Mutations in a minibinder designed against the UPF0102 protein E7355_03650

Target, UPF0102 protein E7355_03650 from a Clostridiales bacterium: MSNSPQDVYKKVLGKKGEKAVEKHLKKAGMKILYRNFQTPFGEADLIAEDNDEVVFIEVKTRTTENFGSGAEAVGKTKQQRYYKIAQYYGLQTGVEVNARFDVAEVSADLQINYYKNAF

Starting binder, a helical minibinder of 68 residues: SPEKIVERMARIAYKYARGNKEAEEEARRLVELTMEAVRRGDDEKYVEFFSELLDYVALIRARARAAQ

In silico complex, binder last:
């Protein structure tokens, strides 16, 4: 296990990005339910409530400007993981989940591009 | 606990499988495989079998809706 300065720096940037997304969600009137929700199928970065929907948000931090595109699609494999995460969430909480899947794209200066119903 | 989560999914699976011999047999098989993996601490098999169980339950739930 390595805790190099670069590894610590990337973790701090990721945490700052997630906090920026949380702020964005709160300004949009959404309630944060869980952070880093762990399941056997993977982790959901953020889970929030938006009216009657339980929103699973993938947080993407852009650290390279060479790619240019602001909206990279979440791959099919990761989409399938999120669907199972949502099923697991319902089993754990005992509620029927009206699920929505969003993407929050975070630039290096912590600006947010938010994609509702991204998949 | 993983056991409790699998038990909850098992109840749902058996509910939708009721009256269909093939579905009852498959749901039981997947539940038993999943629970055995939980009990022996085999995380890789747990994820594998529970994932199959979730997919199968989604399938038999879809069949039930189409039959309405």
């Amino acid at each position: 296990m390595s805790n190099s300065p670069q590894d610590v720096y990337k973790k701090v940037l990721g945490k700052k990005g997630e906090k920026a997304v949380e702020k964005h969600l709160k300004k949009a009137g959404m309630k944060i339910l869980y952070r880093n929700f762990q399941t056997p199928f993977g982790e959901a970065d953020l889970i929030a409530e938006d009216n009657d929907e339980v929103v699973f948000i993938e947080v993407k931090t852009r650290t390279t400007e060479n790619f240019g595109s602001g909206a990279e699609a979440v791959g099919k494999t990761k989409q399938q993981r999120y669907y199972k995460i949502a099923q697991y969430y319902g089993l754990q909480t005992g509620v029927e989940v009206n699920a929505r899947f969003d993407v929050a794209e975070v630039s290096a200066d912590l600006q947010i591009n938010y994609y509702k119903n991204a998949f | 606990s993983p056991e409790k989560i699998v038990e909850r999914m098992a109840r749902i699976a058996y509910k939708y499988a009721r009256g269909n011999k093939e579905a009852e047999e498959e749901a039981r098989r997947l539940v038993e495989l999943t629970m055995e993996a939980v009990r022996r601490g085999d995380d890789e098999k747990y994820v594998e079998f529970f994932s199959e169980l979730l997919d199968y339950v989604a399938l038999i739930r879809a069949r039930a809706r189409a039959a309405q």

The site on the target comprised a loop bearing Pro40 and Phe41 and a helical stretch bearing Lys84, Gln87, Tyr88, Leu91 and Gln92. The starting binder met it with Ile5, Arg8 and Met9 from helix 1 and with Tyr46, Val47, Phe50, Ser51, Leu54 and Asp55 from helix 3. All structures and binding effects described here were computed, not measured, and may be mistaken. Each design was made from the best one so far, the incumbent, and compared with it. Mutations always refer to the binder.

Design 1 was Tyr46Phe + Phe50Val. Tyr46 had rested on target Pro40, and Phe50 against target Phe41 and Tyr88. In the predictions, the pair seemed strongly unfavorable to binding. No reliable pose was found. Valine may have been too small to fill the space between the target's aromatic rings, although the loss of the Tyr46 hydroxyl could also have contributed.

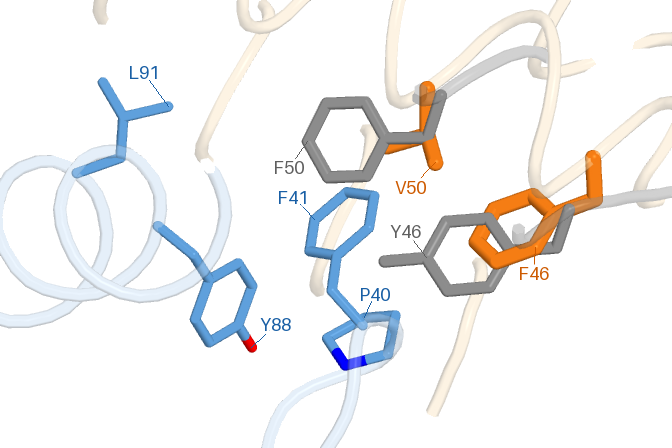
Tyr46Phe + Phe50Val near target Pro40, Phe41, Tyr88 and Leu91, with old side chains in gray, new ones in orange and target residues in blue. Each close-up shows one of several predicted models, with close polar atoms joined by dashes; some don't hold up in repeat predictions, and the text doesn't count them.

Design 2 was Pro2His + Leu54Ile. Pro2 had made no lasting contact, whereas Leu54 had lain against target Phe41, Lys84 and Gln87. With these mutations applied, predicted binding was roughly maintained, and the incumbent stood. His2 stayed clear of the target. Ile54 kept Phe41 and Gln87 but not Lys84, and binder Ser51 lost touch with Phe41. A hydrophobic residue of equal size apparently served about as well at position 54.

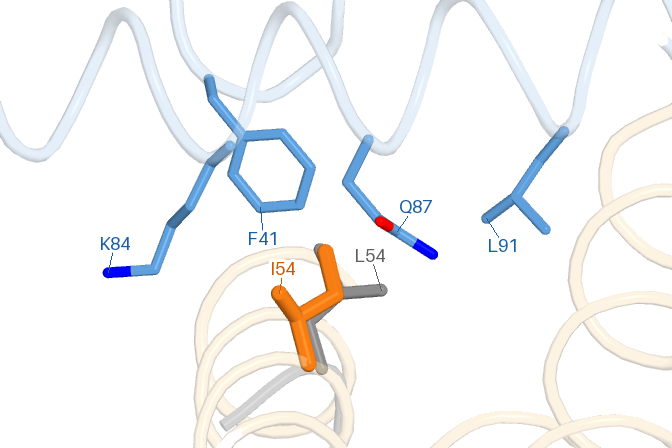
Leu54Ile beside target Phe41, Lys84, Gln87 and Leu91.

Design 3 was Val47Tyr + Ser51Met. Val47 had touched target Pro40, and Ser51 target Phe41 and Lys84. The pair appeared to leave computed affinity lower. Tyr47 leaned on Phe41, Met51 retained the partners of the serine, and the binder shifted. Ile5 and Phe50 reached target Pro40 and Met9 reached Tyr88, but Ile5 left Leu91 and Arg8 lost its hydrogen bond to that residue's backbone. The added bulk near Phe41 may have displaced the binder.

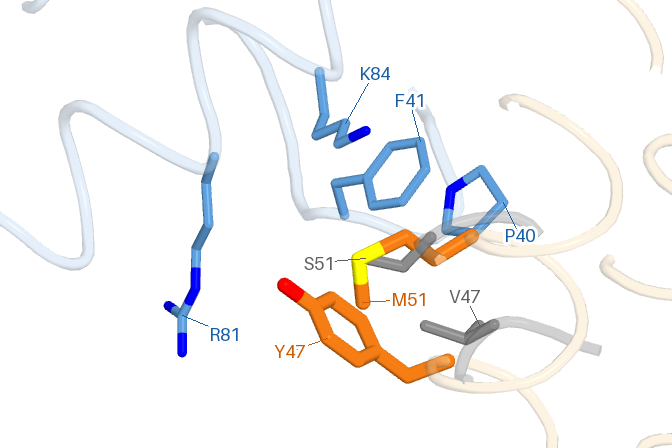
Val47Tyr + Ser51Met near target Pro40, Phe41, Arg81 and Lys84.

Design 4 was Leu54Val + Ala66Arg, again replacing the leucine that spanned target Phe41, Lys84 and Gln87, along with an alanine that had no steady partner. The variant's predicted affinity sank below the incumbent's. Val54 reached only Phe41, and Arg66 did not engage the target. Since isoleucine had been tolerated, the likelier cause was that valine, one carbon smaller, underfilled the site.

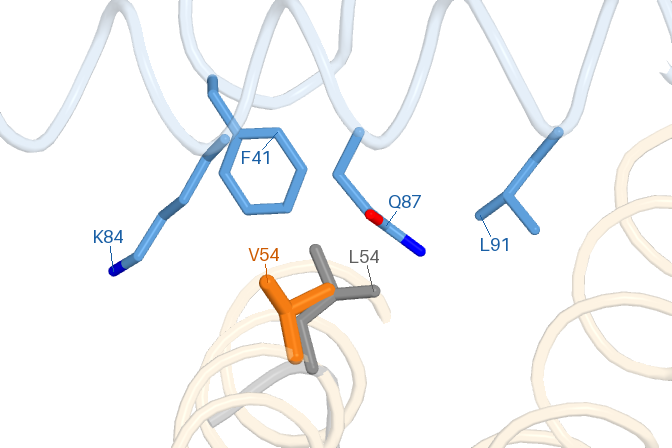
Leu54Val beside target Phe41, Lys84, Gln87 and Leu91.

Design 5, Tyr46Val + Phe50Val, replaced the rings that had covered target Pro40, Phe41 and Tyr88. Placed in the incumbent, the pair was predicted to be highly unfavorable to binding. The binder could not be positioned with confidence. Two short side chains probably offered too little surface to this nonpolar patch, though their separate effects were unknown.

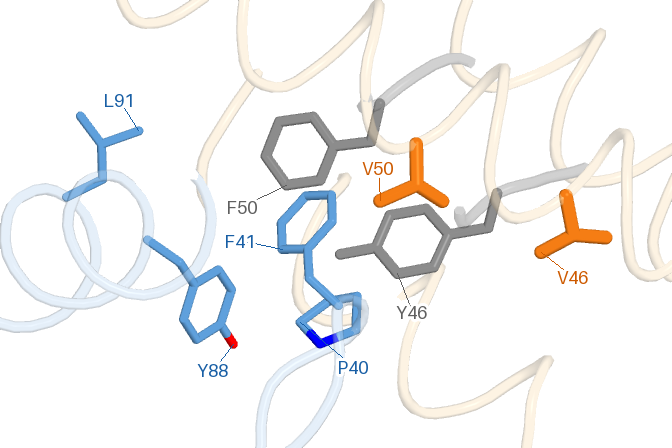
Tyr46Val + Phe50Val near target Pro40, Phe41, Tyr88 and Leu91.

Design 6 was Ser51Gly + Leu54Ile. Both original residues had contacted target Phe41 and Lys84, and Leu54 also Gln87. With the pair applied, modelled binding was enhanced, and this design became the incumbent. Gly51 only grazed Phe41 and Lys84, while Ile54 sat against Phe41 and Gln87. The contacts did not explain the gain. Leu54Ile had made little difference in design 2, so glycine may have made room for it, but neither mutation was tested alone.

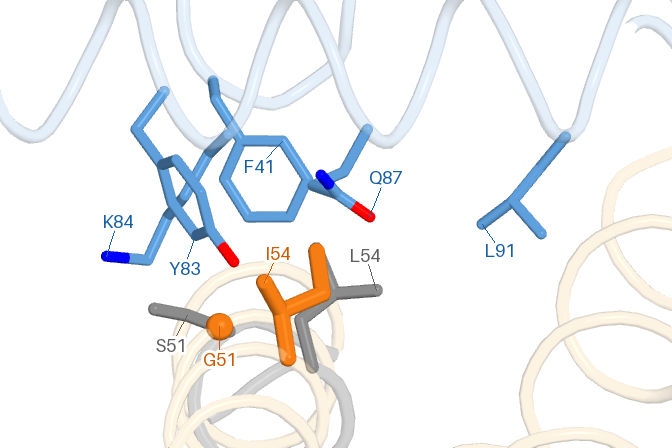
Ser51Gly + Leu54Ile near target Phe41, Tyr83, Lys84, Gln87 and Leu91.

Design 7 was Tyr46Phe + Phe50Trp, at the positions facing target Pro40, Phe41 and Tyr88. It appeared to leave predicted affinity far lower. No dependable pose emerged, although both residues remained aromatic. Position 50 may have needed a close fit, with tryptophan too large and valine too small. However, every change there had also removed Tyr46, whose loss was an equally possible explanation.

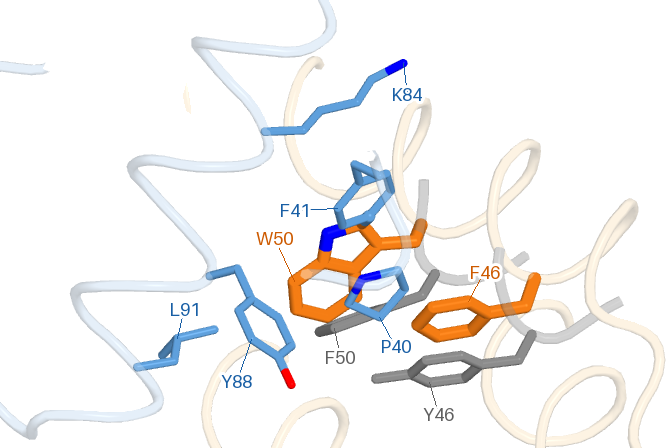
Tyr46Phe + Phe50Trp near target Pro40, Phe41, Lys84, Tyr88 and Leu91.

Design 8 was Ile5Leu + Tyr46Arg. In the incumbent, Ile5 lay on target Tyr88, Leu91 and Gln92, and Tyr46 on Pro40. The variant's computed affinity fell well below the incumbent's. The binder moved, with Leu5 now against Thr39 and Pro40, and Arg46 hydrogen-bonded to the Pro40 backbone. Met9 gained target Tyr88, Phe50 gained Pro40 and Ile54 gained Leu91, while Arg8 lost Leu91 and Val47 lost Pro40. A flexible, charged side chain was plausibly a poor substitute for a ring stacked on proline, though Leu5 may have shared the cost.

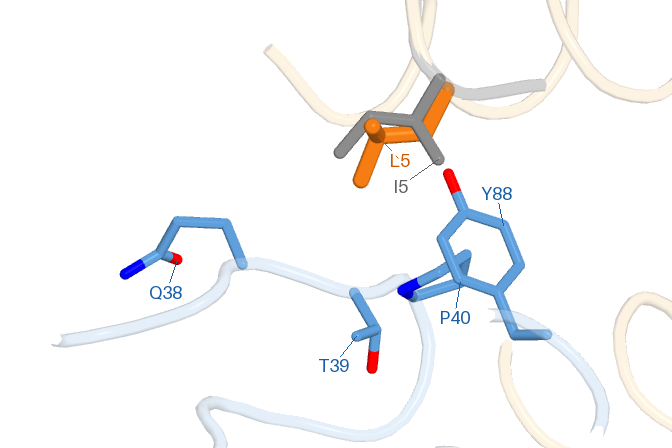
Ile5Leu near target Gln38, Thr39, Pro40 and Tyr88, with the old binder overlaid on the new pose.

Design 9 was Gly51Ser + Val57Thr. Gly51 had only brushed target Phe41 and Lys84, and Val57 had no persistent contact. The pair seemed inconsequential for predicted binding and was not carried forward. Ser51 touched Lys84, and Thr57 remained unengaged. Unless the two effects cancelled, glycine and serine were about equally suitable at position 51, which weakened the case for glycine as the source of the gain in design 6.

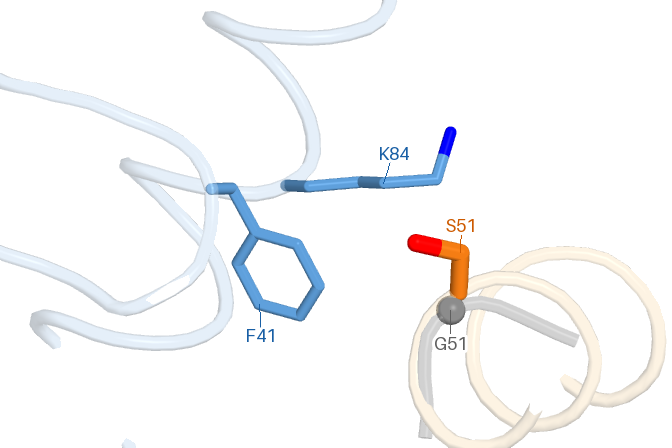
Gly51Ser beside target Phe41 and Lys84.

Design 10 was Ile5Thr + Gly51Ser, replacing the isoleucine on target Tyr88, Leu91 and Gln92 and the glycine near Phe41 and Lys84. With these mutations, binding was predicted to be enhanced, and the design became the incumbent. The pose shifted, so that Thr5 sat against Pro40 and Tyr88, while Ser51 touched Phe41 and hydrogen-bonded to Lys84. Met9 and Ile54 gained target Tyr88, and Phe50 gained Pro40. Arg8 released Leu91, and Val47 left Pro40. Design 9 suggested that serine alone was insufficient, so the smaller Thr5 may have let the binder settle around Tyr88. Movement itself was no explanation, since designs 3 and 8 had shown some of the same changes.

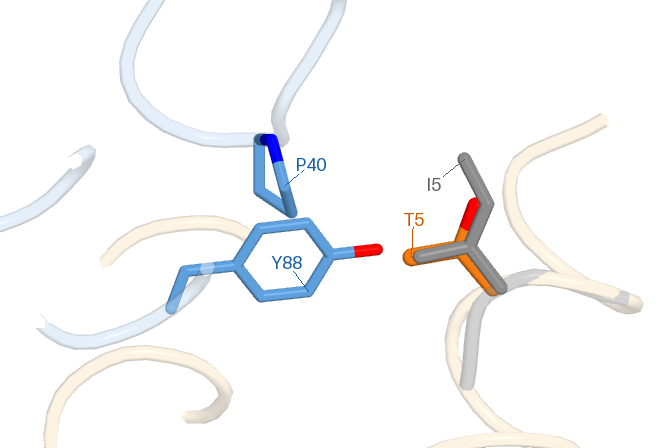
Ile5Thr near target Pro40 and Tyr88, with the old binder overlaid on the new pose.

Design 11 was Pro2Asn + Ala58Thr. Pro2 was still away from the interface, and Ala58 made only glancing contact with target Gln87 and Leu91. The pair appeared to leave modelled affinity higher, and both mutations entered the incumbent. Thr58 formed a hydrogen bond to Gln87, as did the backbone of Ile54, while Asn2 made no steady contact. The threonine was the likelier contributor, its short side chain placing a hydroxyl beside the glutamine amide, although it was not isolated.

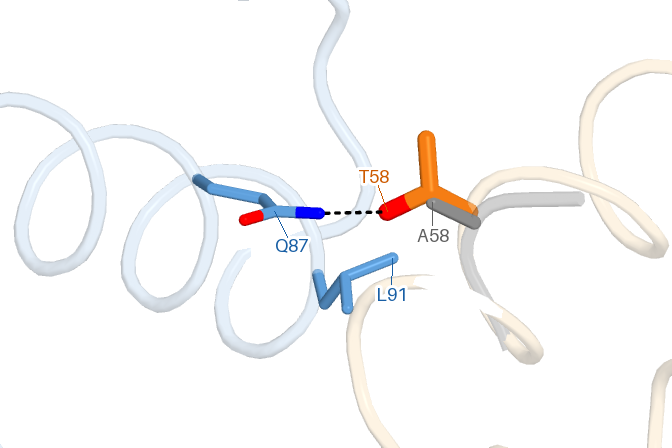
Ala58Thr beside target Gln87 and Leu91.

Design 12 was Ile12Val + Val47Ile. Ile12 had touched target Gln92, and Val47 now rested on Phe41. The variant's predicted affinity stayed about level with the incumbent's, and it was not adopted. Val12 only skimmed Leu91 and Gln92, and Ile47 kept Phe41. Both positions seemed to accept a small change in hydrophobic size, although offsetting effects were possible.

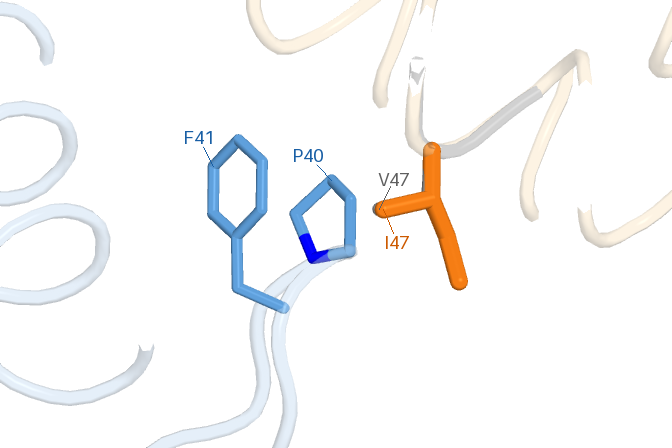
Val47Ile beside target Pro40 and Phe41.

Design 13 was Ser51Pro + Arg65Met. Ser51 had touched target Phe41 and hydrogen-bonded to Lys84. Arg65 had bonded to the backbone of target Gly94 and formed a salt bridge with Glu96, both in a loop beyond the helix. Placed in the incumbent, the pair was computed to be very unfavorable to binding. Pro51 kept only Phe41, and Met65 found no partner. Binder Arg61 picked up the Gly94 backbone, but Ile12 lost Gln92, Val47 lost Phe41 and Ile54 lost Lys84. Neither replacement could make the original polar bonds, and proline may also have distorted helix 3.

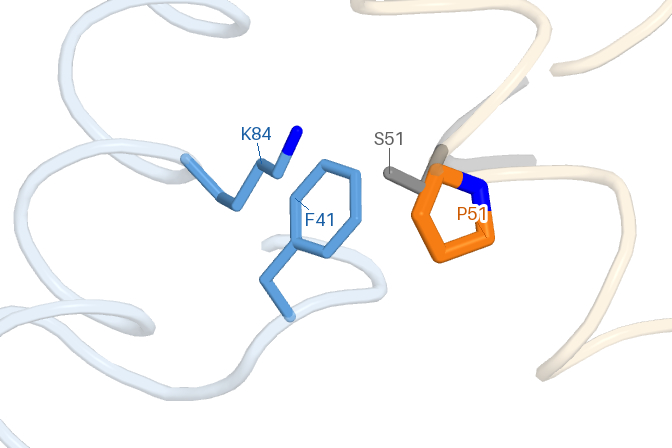
Ser51Pro beside target Phe41 and Lys84.

Design 14 was Ile54Arg + Arg61Phe. Ile54 was by then surrounded by target Phe41, Lys84, Gln87, Tyr88 and Leu91, while Arg61 lay on Leu91 and hydrogen-bonded to the Gly90 backbone. With these mutations applied, expected binding was greatly reduced. No credible pose was obtained. Arginine at position 54 would have put a positive charge into a largely nonpolar site next to Lys84, and phenylalanine could not bond to Gly90. Either change might have been responsible.

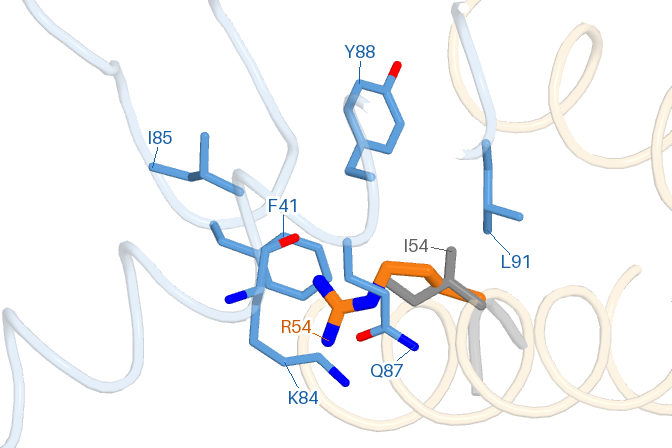
Ile54Arg near target Phe41, Lys84, Ile85, Gln87, Tyr88 and Leu91, with the variant overlaid on the earlier design's pose.

Design 15 was Ser51Asn + Ile54Leu, changing the serine bonded to target Lys84 and the isoleucine at the center of the site. It appeared to leave predicted affinity much lower. Asn51 still touched Phe41 and hydrogen-bonded to Lys84. Leu54 kept the isoleucine's partners except Lys84, and binder Arg65 lost its salt bridge with target Glu96. These modest changes did not fully explain so large a drop. Asparagine may have crowded position 51, or leucine, adequate in the starting pose, may have fitted the shifted one less well.

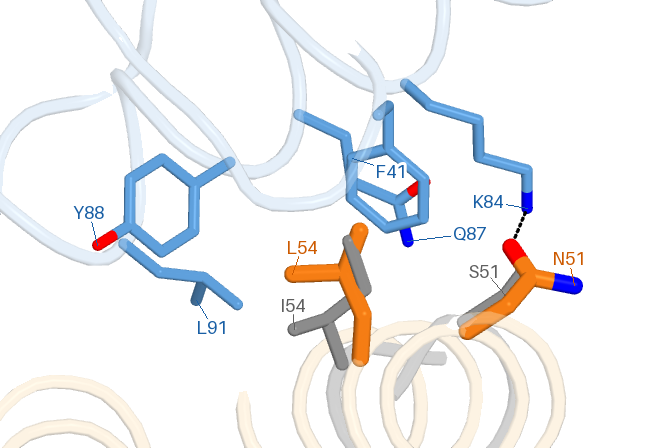
Ser51Asn + Ile54Leu near target Phe41, Lys84, Gln87, Tyr88 and Leu91.

Design 16 was Asp55Leu + Arg65Lys. Asp55 had formed a salt bridge with target Lys84 and a hydrogen bond with Gln87, and Arg65 had held Gly94 and Glu96. The variant's modelled affinity sank far below the incumbent's. Leu55 made no steady contact, and Lys65 kept the Glu96 salt bridge but not the bond to Gly94. Ile54 lost Lys84 and its backbone bond to Gln87, and Arg61 came off Leu91. Removing the acid probably loosened the hold on the target helix, and lysine may have been less able than arginine to engage two partners at once.

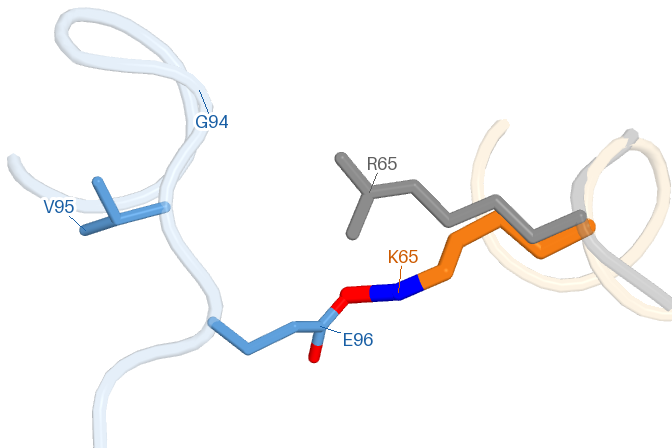
Arg65Lys beside target Gly94, Val95 and Glu96.

The best design overall was design 11, which differed from the start by Pro2Asn + Ile5Thr + Leu54Ile + Ala58Thr. It was predicted to bind far better than the starting binder, and its interface was modelled with confidence.

Final binder: SNEKTVERMARIAYKYARGNKEAEEEARRLVELTMEAVRRGDDEKYVEFFSELIDYVTLIRARARAAQ

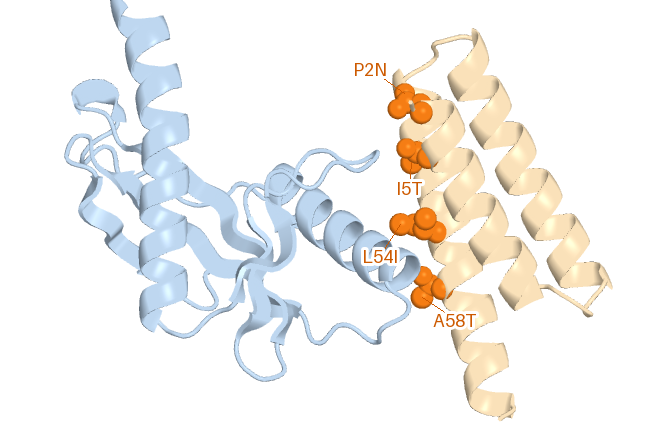
The final complex, with the target in pale blue, the binder in pale orange and the side chains that differ from the start as orange spheres.

The predictions favored a closely fitted nonpolar center. Binder Tyr46 covered target Pro40, Phe50 met Pro40, Phe41 and Tyr88, and Ile54 lay among Phe41, Tyr88, Leu91 and the neighboring polar residues. Met9 and Val57 added cover for Leu91. Small residues were favored at the margins, with threonine at position 5 and serine or glycine at 51, while valine or isoleucine seemed acceptable at 12 and 47. Along helix 3, the predictions favored polar partners matched to the target: Asp55 for Lys84 and Gln87, Thr58 for Gln87, Arg61 for the Gly90 backbone, and Arg65 for Gly94 and Glu96.

They disfavored replacing the Tyr46 and Phe50 pair, putting valine or arginine at position 54, putting proline or anything larger than serine at 51, and giving up the charged side chains at 55, 61 and 65. Because mutations were always made in pairs, each preference for an individual residue remained an inference.